# Substitutions in a nanobody against glycine cleavage system H protein

The target was the glycine cleavage system H protein from Aquificota, possibly a single domain of it: MEFPEDLLYTREHTWARQEEDGRVVIGVTEFVQRELGEISYVELPPEGEKVSQMEVIGSVESLRGVTEIYSPLSGTVMEVNELLLDDPTVINDDPYGEGWIAVVELEDPSELDRLMDAWDYQALIERELEGFSLEDDEEE

The starting binder was a nanobody (VHH) of 114 residues: QVQLQESGGGLVQAGGSLRLSCAASGSDFIDLEIGWYRQAPGKQREFVAISYLERTLVAGSVKGRFTISRDNAKNTVYLQMNSLEPEDTAVYYCNVLTDRGMYWGQGTQVTVSA

Here is the predicted structure of the unmutated complex.
């Protein structure tokens, strides 16, 4: 499993790539596509929508379940990847490249300081792959 | 902000035991997700163990030899390492995951001689 070092990450398994013009590209991590398997549907946020850091902005769905997409940052959705409406499996094949979800015009650059780098996110994933879960064993 | 202080590393012969300590300060200890990782020279970092509330997990590679425990009165997490092998030689780091991010200790060296 790869953790590109030029990205920032959230506990909810979204990534952010900062662009030079103050825009941020976001998507879901490789962990999400591995957990879901073949993705059959993506719900994208509407262009022009204002979103808040850690707000649900869409979802990805497969036969194995549904995962919500949490925005890593606050801002305005400037662009969405409409390729995913025709072929959501692009996320399975290239989650950090062609599988991008949205471009957000960043409202508050200080929010970047609360995100994880690749080193920190990898540590989170390593314990999850060993079977550690924060959720109780109670009925789901 | 949380600060972590590691101790207990050192040199030990194969088959021996060590107990590492990770003391946390600056936050409510009970709610902290505290784990141990290690990195040998030229190797990738690997997960060793984690404690959160009443839950613990030890990595499969050290299961049966290592145990993790916590003492909430001392704000300290312990890694008990038994039946040590030369392959356990590494720098051991504790870390904590909070709602504000992940924080790392400075690391403590463990060296297991044949």
């Amino acid at each position: 499993m790869e953790f590109p070092e030029d990205l920032l990450y959230t506990r909810e398994h979204t990534w952010a790539r900062q662009e030079e013009d103050g825009r941020v590209v976001i998507g879901v991590t490789e962990f999400v596509q591995r957990e879901l398997g073949e993705i059959s549907y993506v719900e994208l946020p509407p262009e022009g929508e204002k979103v808040s850091q850690m707000e649900v902005i869409g979802s990805v769905e497969s036969l194995r379940g549904v995962t919500e997409i949490y925005s890593p940052l606050s801002g305005t959705v400037m662009e969405v990847n409409e390729l995913l409406l025709d072929d959501p499996t692009v996320i399975n094949d290239d989650p950090y490249g062609e599988g991008w979800i949205a471009v957000v015009e960043l409202e508050d650059p200080s929010e970047l300081d609360r995100l994880m780098d690749a080193w920190d996110y990898q540590a989170l994933i390593e314990r999850e792959l060993e079977g550690f879960s924060l959720e109780d064993d109670e009925e789901e | 902000q949380v600060q972590l202080q590691e101790s207990g590393g050192g040199l030990v012969q194969a088959g021996g035991s060590l107990r590492l300590s990770c003391a946390a300060s600056g936050s409510d200890f009970i709610d902290l997700e505290i784990g141990w990782y290690r990195q040998a020279p030229g190797k990738q970092r690997e997960f060793v163990a984690i404690s959160y509330l009443e839950r613990t997990l030890v990595a499969g590679s050290v299961k049966g030899r290592f145990t993790i425990s916590r003492d909430n009165a001392k704000n300290t997490v312990y890694l008990q390492m038994n039946s040590l092998e030369p392959e356990d030689t590494a720098v051991y780091y504790c870390n904590v995951l909070t709602d504000r991010g992940m924080y790392w200790g400075q690391g403590t060296q463990v060296t297991v001689s044949a």

All structures and binding outcomes described here were computed, and none was measured. Residues are numbered sequentially along each chain, not by an antibody scheme.

The starting nanobody lay along a target helix that includes W119 through E130, and its framework did much of the work. Binder Y37, R45 and W104 gathered around target A123, with R45 forming a salt bridge to target E126 and W104 a hydrogen bond to target D120. Binder F47 rested against target R127 and E130.

Among the binder's loops, E33 in CDR1 paired with target R11 and R127. CDR2 reached target G131 and F132, just past the helix, while L97 and M102 in CDR3 met target R11 and the helix itself. Each variant was made from the current lead, meaning the best design so far, and compared with it.

## 1. L97V/D99S

L97V/D99S left the nanobody a weaker predicted binder. In CDR3, L97 had rested against target R11 and R127, which the shorter valine only grazed. Position 99 had no stable target contact as either aspartate or serine. Lost reach at 97 is a plausible cause, although the substitutions were not tested separately. The starting design remained the lead.

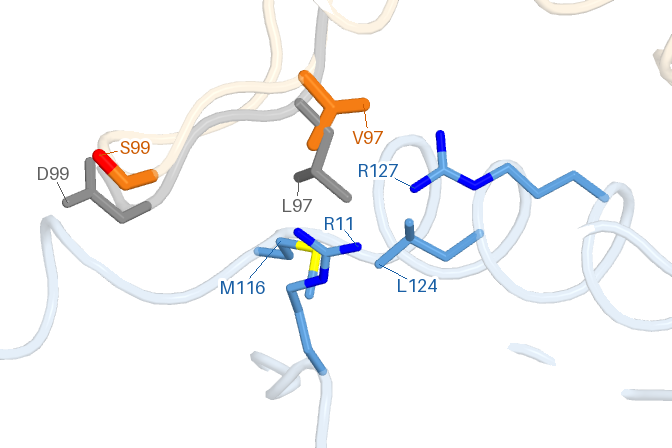
L97V/D99S near target R11, M116, L124 and R127, with old side chains in gray, new ones in orange and target residues in blue. Dashes in these pictures mark polar contacts in a single prediction; the description keeps to bonds found in a majority of the models.

## 2. M102F

For M102F, the computed verdict was impaired binding, and methionine was kept. This CDR3 position lay against target D120, A123 and L124 with either side chain, so the contacts alone did not explain the loss. A rigid aromatic ring may have fitted the helix surface less well than a flexible methionine.

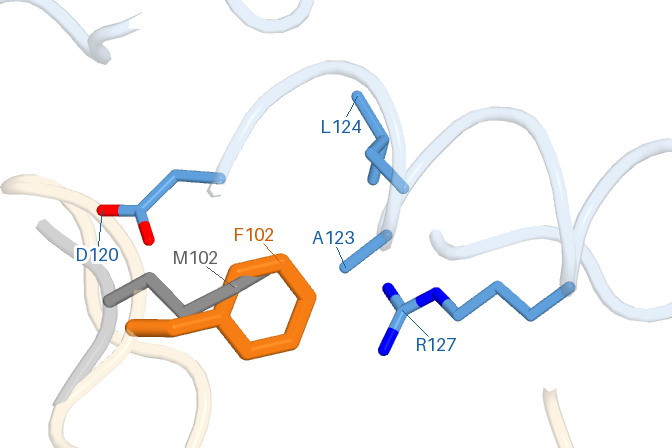
M102F beside target D120, A123, L124 and R127.

## 3. T98D

Incorporating T98D was predicted to boost affinity. Both threonine and aspartate at this CDR3 position only brushed target R11, so no new contact accounted for the gain. A negative charge near that arginine might have helped, as might a change in the loop's preferred shape. The T98D variant became the current lead.

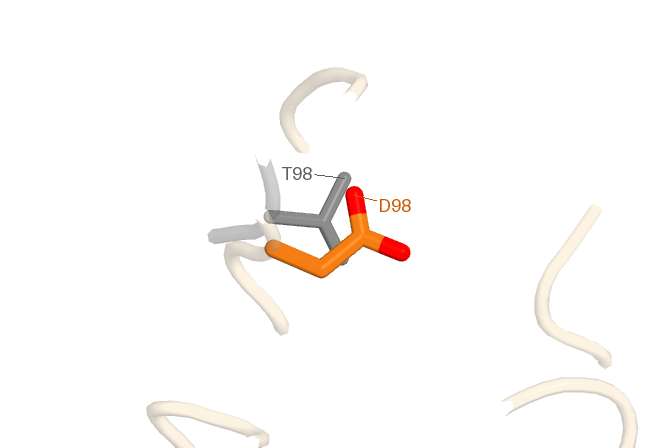
T98D, with no target residue close enough to be drawn.

## 4. Y52M

Y52M made the nanobody a weaker binder in the model and was dropped. In the current lead, Y52 of CDR2 lay against target F132 and L134, whereas methionine found no lasting partner. Binder I50 also lost target F132, and binder R55 exchanged a salt bridge with target D136 for one with E135. The broad tyrosine ring probably supported this nonpolar stretch of target loop in a way that a slender side chain could not.

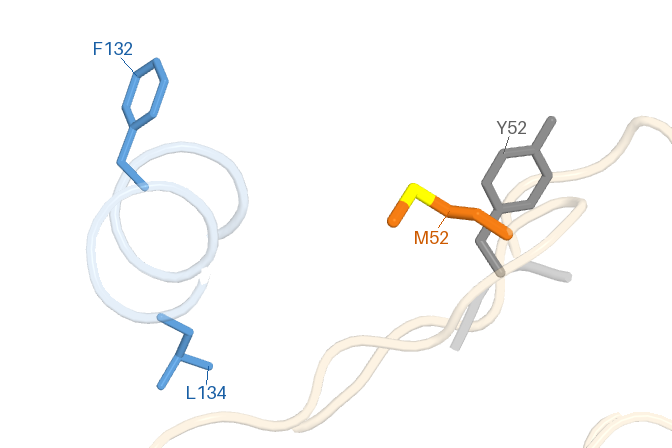
Y52M beside target F132 and L134.

## 5. L57Y

The L57Y variant was judged an impaired binder by the prediction. L57 in CDR2 had spanned target E130, G131 and F132, but tyrosine retained only F132. Binder Y52 lost its own contact with that phenylalanine, and binder R55 parted from target D136. The larger ring seems to have fitted poorly at the end of the helix and disturbed its neighbors. Leucine stayed.

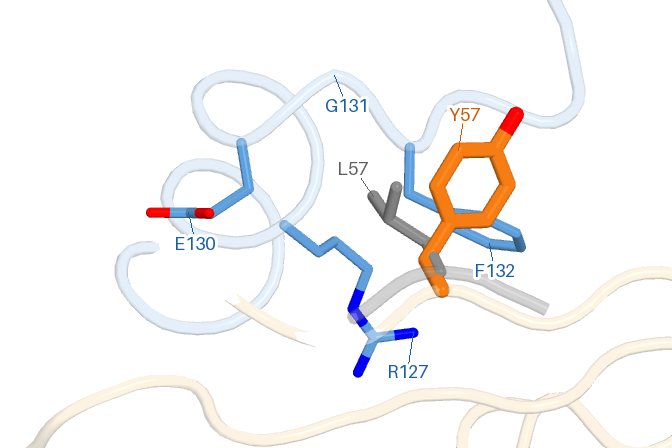
L57Y beside target R127, E130, G131 and F132.

## 6. Y52R/L57M

Introducing Y52R/L57M sharply reduced predicted affinity, and the pair was discarded. The original CDR2 residues had together covered target E130, G131, F132 and L134. The variant could not be placed reliably on the target, so its contacts were unknown. Putting a charge beside a nonpolar patch while reshaping a neighbor may have been too disruptive, but the blame could not be divided.

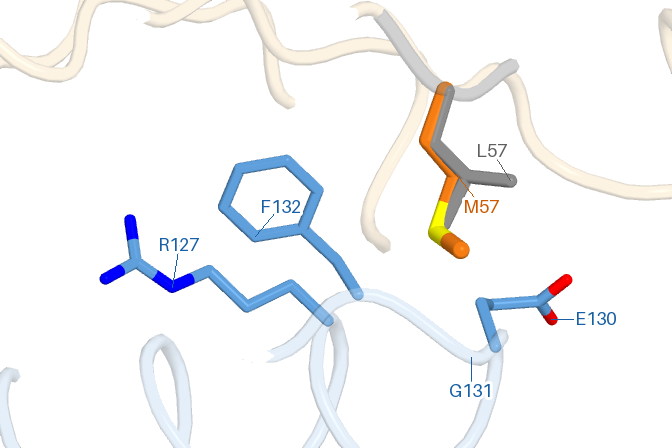
L57M, with the variant laid onto the earlier design's pose, near target R127, E130, G131 and F132.

## 7. D28T

D28T left the binder weaker in the prediction and was not kept. This CDR1 position made no persistent contact with the target before or after, so the contacts offered no explanation. A position without a direct partner is not necessarily free to change.

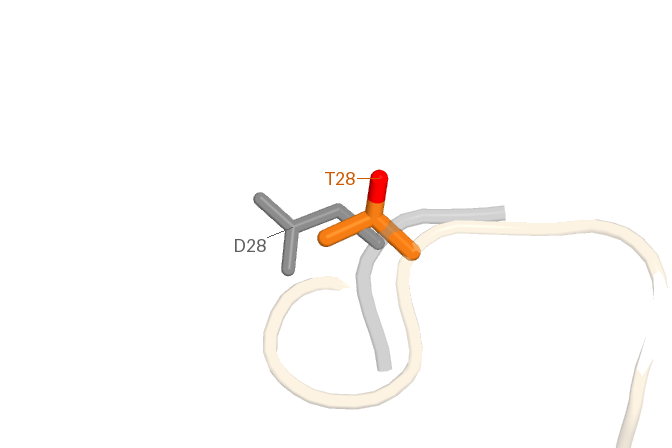
D28T, with no target residue near enough to appear.

## 8. R100L

The computed verdict on R100L was improved binding. Arginine at this CDR3 position had no steady partner, whereas leucine settled against target Q53, M54 and R114. Binder M102 also picked up contact with target L124.

Methionine and the carbon-rich stems of glutamine and arginine can form a good seat for a nonpolar side chain. Removing a positive charge near target R114 may have helped too. R100L joined T98D in the current lead.

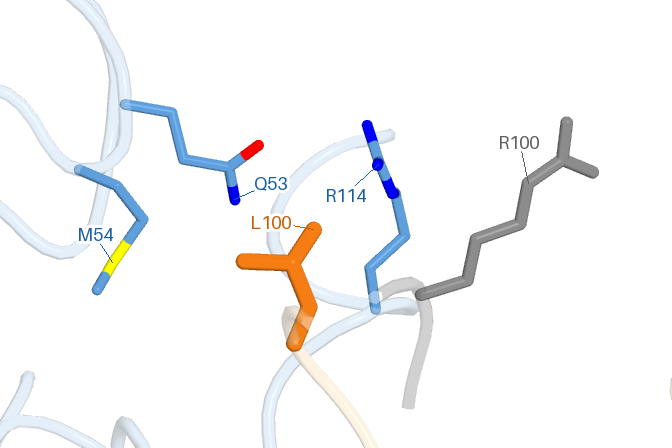
R100L, with the old binder laid onto the new pose, beside target Q53, M54 and R114.

## 9. R55S/G101S

Incorporating R55S/G101S raised the expected affinity. In CDR2, S55 kept contact with target F132 but gave up the arginine's contact with L134 and its hydrogen bonds to the backbone of target S133 and L134. In CDR3, G101 had only skimmed target R114 and M116, while serine formed a hydrogen bond to the R114 backbone.

Nearby, a backbone hydrogen bond to target R11 passed from binder D98 to D99, and binder M102 gained target M116. Better seating of CDR3 may have outweighed the contacts lost in CDR2, but neither substitution was tested alone. Both were carried forward into the current lead.

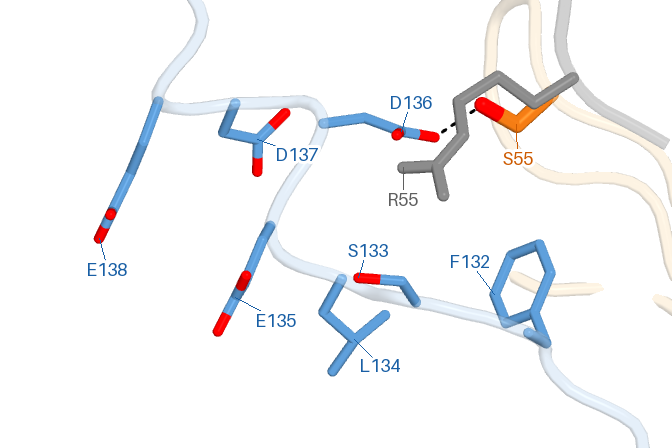
R55S beside the target segment from F132 to E138.

## 10. L100G

L100G left the nanobody a far weaker predicted binder. In the current lead, L100 lay against target Q53 and M54; glycine lost both and made only glancing contact with target R114 and M116. Binder D99 lost its backbone hydrogen bond to target R11, and binder Y37 lost target E126. Removing the side chain probably both vacated the patch and loosened CDR3. Leucine was retained.

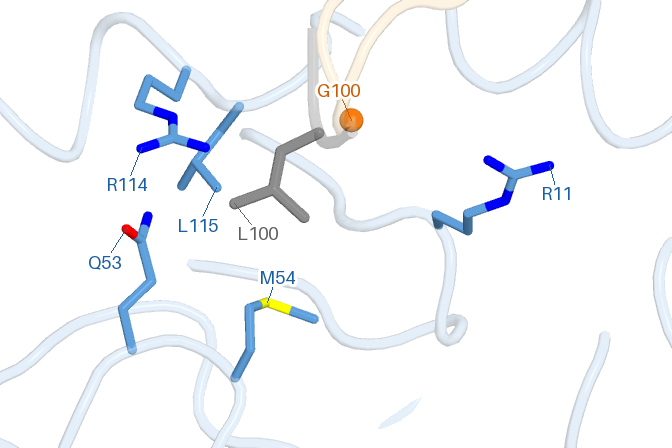
L100G near target R11, Q53, M54, R114 and L115.

## 11. L100D

For L100D, the modelled verdict was severely impaired binding, and the lead was unchanged. Aspartate touched target R11 and M54 but not Q53. Binder D99 lost its salt bridge to target R114, and binder Y37 again lost target E126. Aspartate is branched like leucine, so the result suggested that this spot needed nonpolar character, even with target arginines close by.

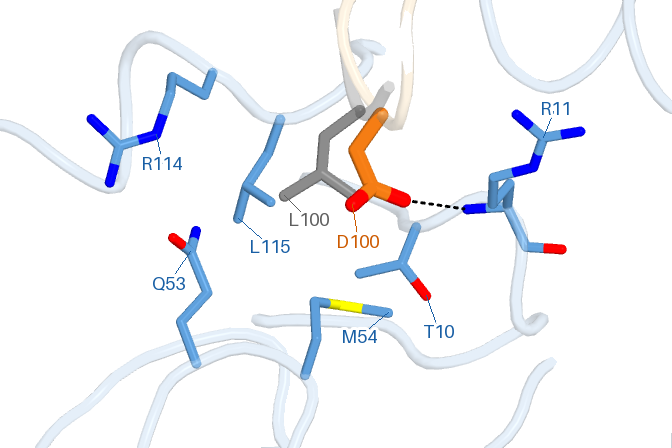
L100D among target T10, R11, Q53, M54, R114 and L115.

## 12. S55N

Introducing S55N made little difference to predicted affinity. Asparagine rested against target F132 just as serine had, which suggested that this CDR2 position could accept either small polar side chain. With no clear gain, the current lead kept serine.

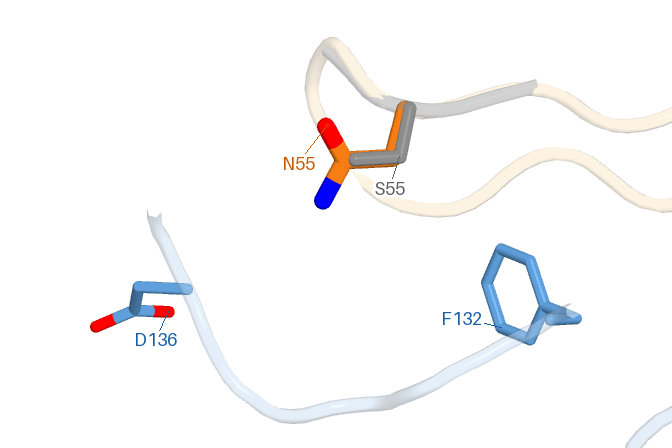
S55N near target F132 and D136.

## 13. I50M

I50M left the nanobody about as good a binder in the model. I50 in CDR2 had touched target R127 and F132, and methionine kept only R127. Binder L57 lost target E130 and F132, and binder Y37 lost target E126. The contacts did not explain why these losses cost so little. Isoleucine remained in the lead.

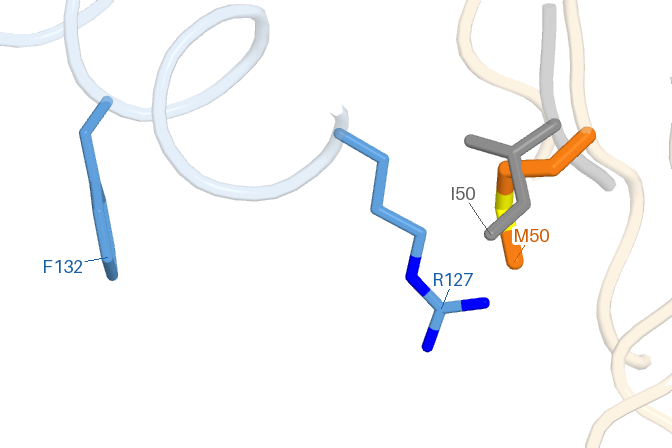
I50M beside target R127 and F132.

## 14. I50E/M102Y

The prediction for I50E/M102Y was a greatly impaired binder. E50 formed a salt bridge with target R127 but lost F132. Y102 kept the methionine's contacts with target M116 and D120, and added A123 and a hydrogen bond to the L124 backbone.

Elsewhere, binder L57 traded target F132 for L134 and binder A59 gained target E130, while binder L100 lost target M54 and binder Y37 lost target E126. The new polar bonds may not have repaid the cost of shedding water and disturbing nonpolar contacts. Neither substitution could be blamed alone, and neither was kept.

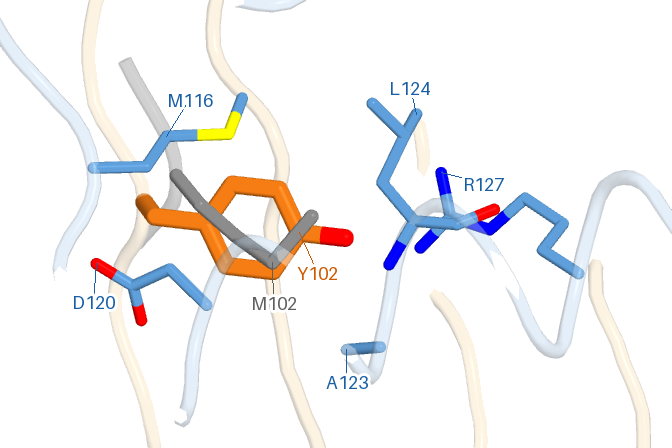
M102Y beside target M116, D120, A123, L124 and R127.

## 15. A59S

Incorporating A59S did not appreciably alter computed affinity. At this edge of CDR2, alanine and serine each just grazed target E130, and the added hydroxyl gained no hydrogen bond to the target. The lead kept alanine.

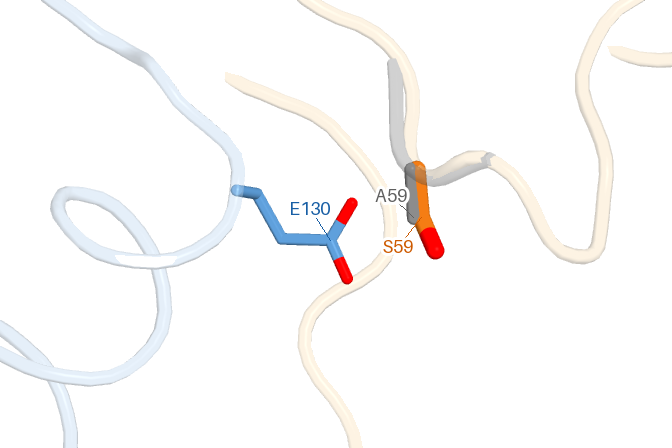
A59S near target E130.

## 16. S55R/L100Y

S55R/L100Y produced a weaker predicted binder and was set aside. The restored arginine kept target F132, reached L134, bonded to the backbone of S133 and L134, and formed a salt bridge with D137. Tyrosine at binder position 100 held target M54 but lost Q53. A poorer fit of the ring would agree with the other results at 100, although this pair did not isolate it. Richer contacts in CDR2 did not ensure a better design.

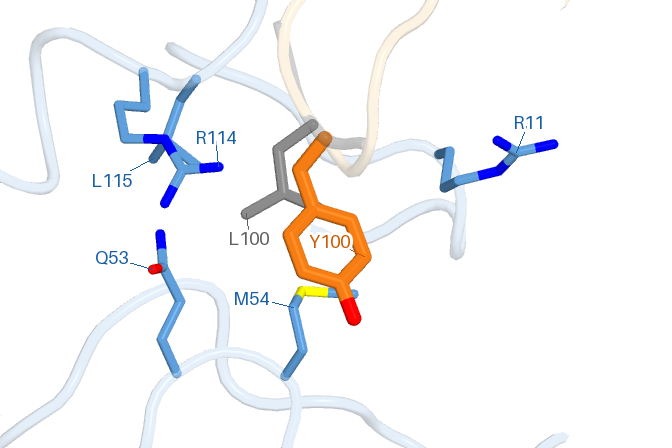
L100Y near target R11, Q53, M54, R114 and L115.

## 17. L100D/S101G

The computed verdict on L100D/S101G was much poorer binding, so the lead stood. D100 lost target Q53 and M54 and scarcely reached R114, while G101 lacked the serine's hydrogen bond to the R114 backbone. Binder D99 lost its links to target R11 and R114, and binder Y37 lost target E126. This part of CDR3 had largely let go. L100D had been very damaging alone, so any extra cost of S101G was uncertain.

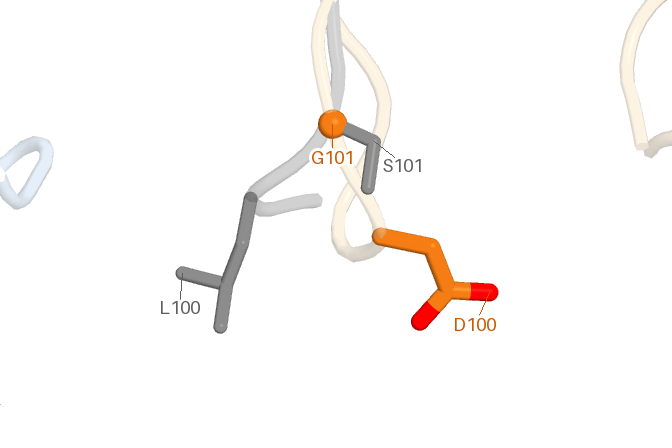
L100D/S101G, with the old binder laid onto the new pose and no target residue close enough to be drawn.

## The final design

The best design was variant 9, carrying R55S/T98D/R100L/G101S. It was predicted to bind far better than the starting nanobody, and its interface was modelled with confidence.

Final sequence: QVQLQESGGGLVQAGGSLRLSCAASGSDFIDLEIGWYRQAPGKQREFVAISYLESTLVAGSVKGRFTISRDNAKNTVYLQMNSLEPEDTAVYYCNVLDDLSMYWGQGTQVTVSA

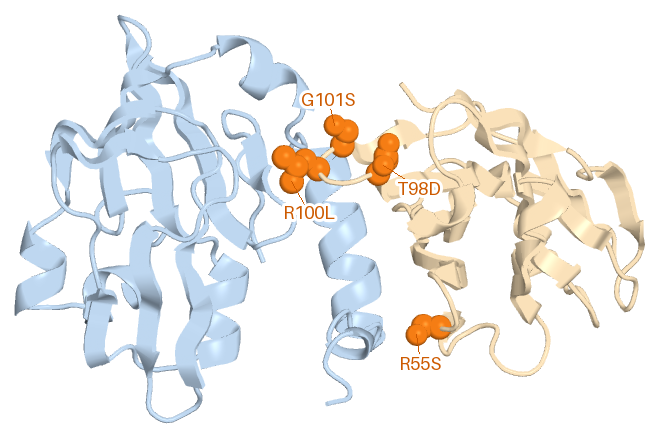
The whole final complex, with the target in pale blue, the binder in pale orange and the side chains that differ from the start as orange spheres.

## What this target wants from a binder

The predictions favored a binder that held the target helix with framework Y37, R45, F47 and W104 and the backbone of G60, and met target R11 and R127 with acidic E33. These positions were never varied, so their importance was inferred from contacts alone.

In CDR3, the clearest preference was for a medium-sized nonpolar side chain at 100, with leucine against target Q53 and M54. Around it, the favored loop had aspartate at 98, D99 linked to target R11 and R114, and serine at 101 bonded to the R114 backbone. It also kept L97 against target R11 and M116, and flexible M102 against target M116 and D120.

In CDR2, the predictions favored aromatic Y52 and aliphatic L57 near target F132. They tolerated isoleucine or methionine at 50, serine or asparagine at 55, and alanine or serine at 59.

They argued most clearly against glycine or aspartate at binder position 100, and also against tyrosine at 57, phenylalanine at 102, methionine at 52 and threonine at 28. Charged residues at 50 or 52 appeared only in double substitutions, both of which fared very badly. Overall, well-fitted nonpolar contacts served predicted binding better than extra polar bonds gained at their expense.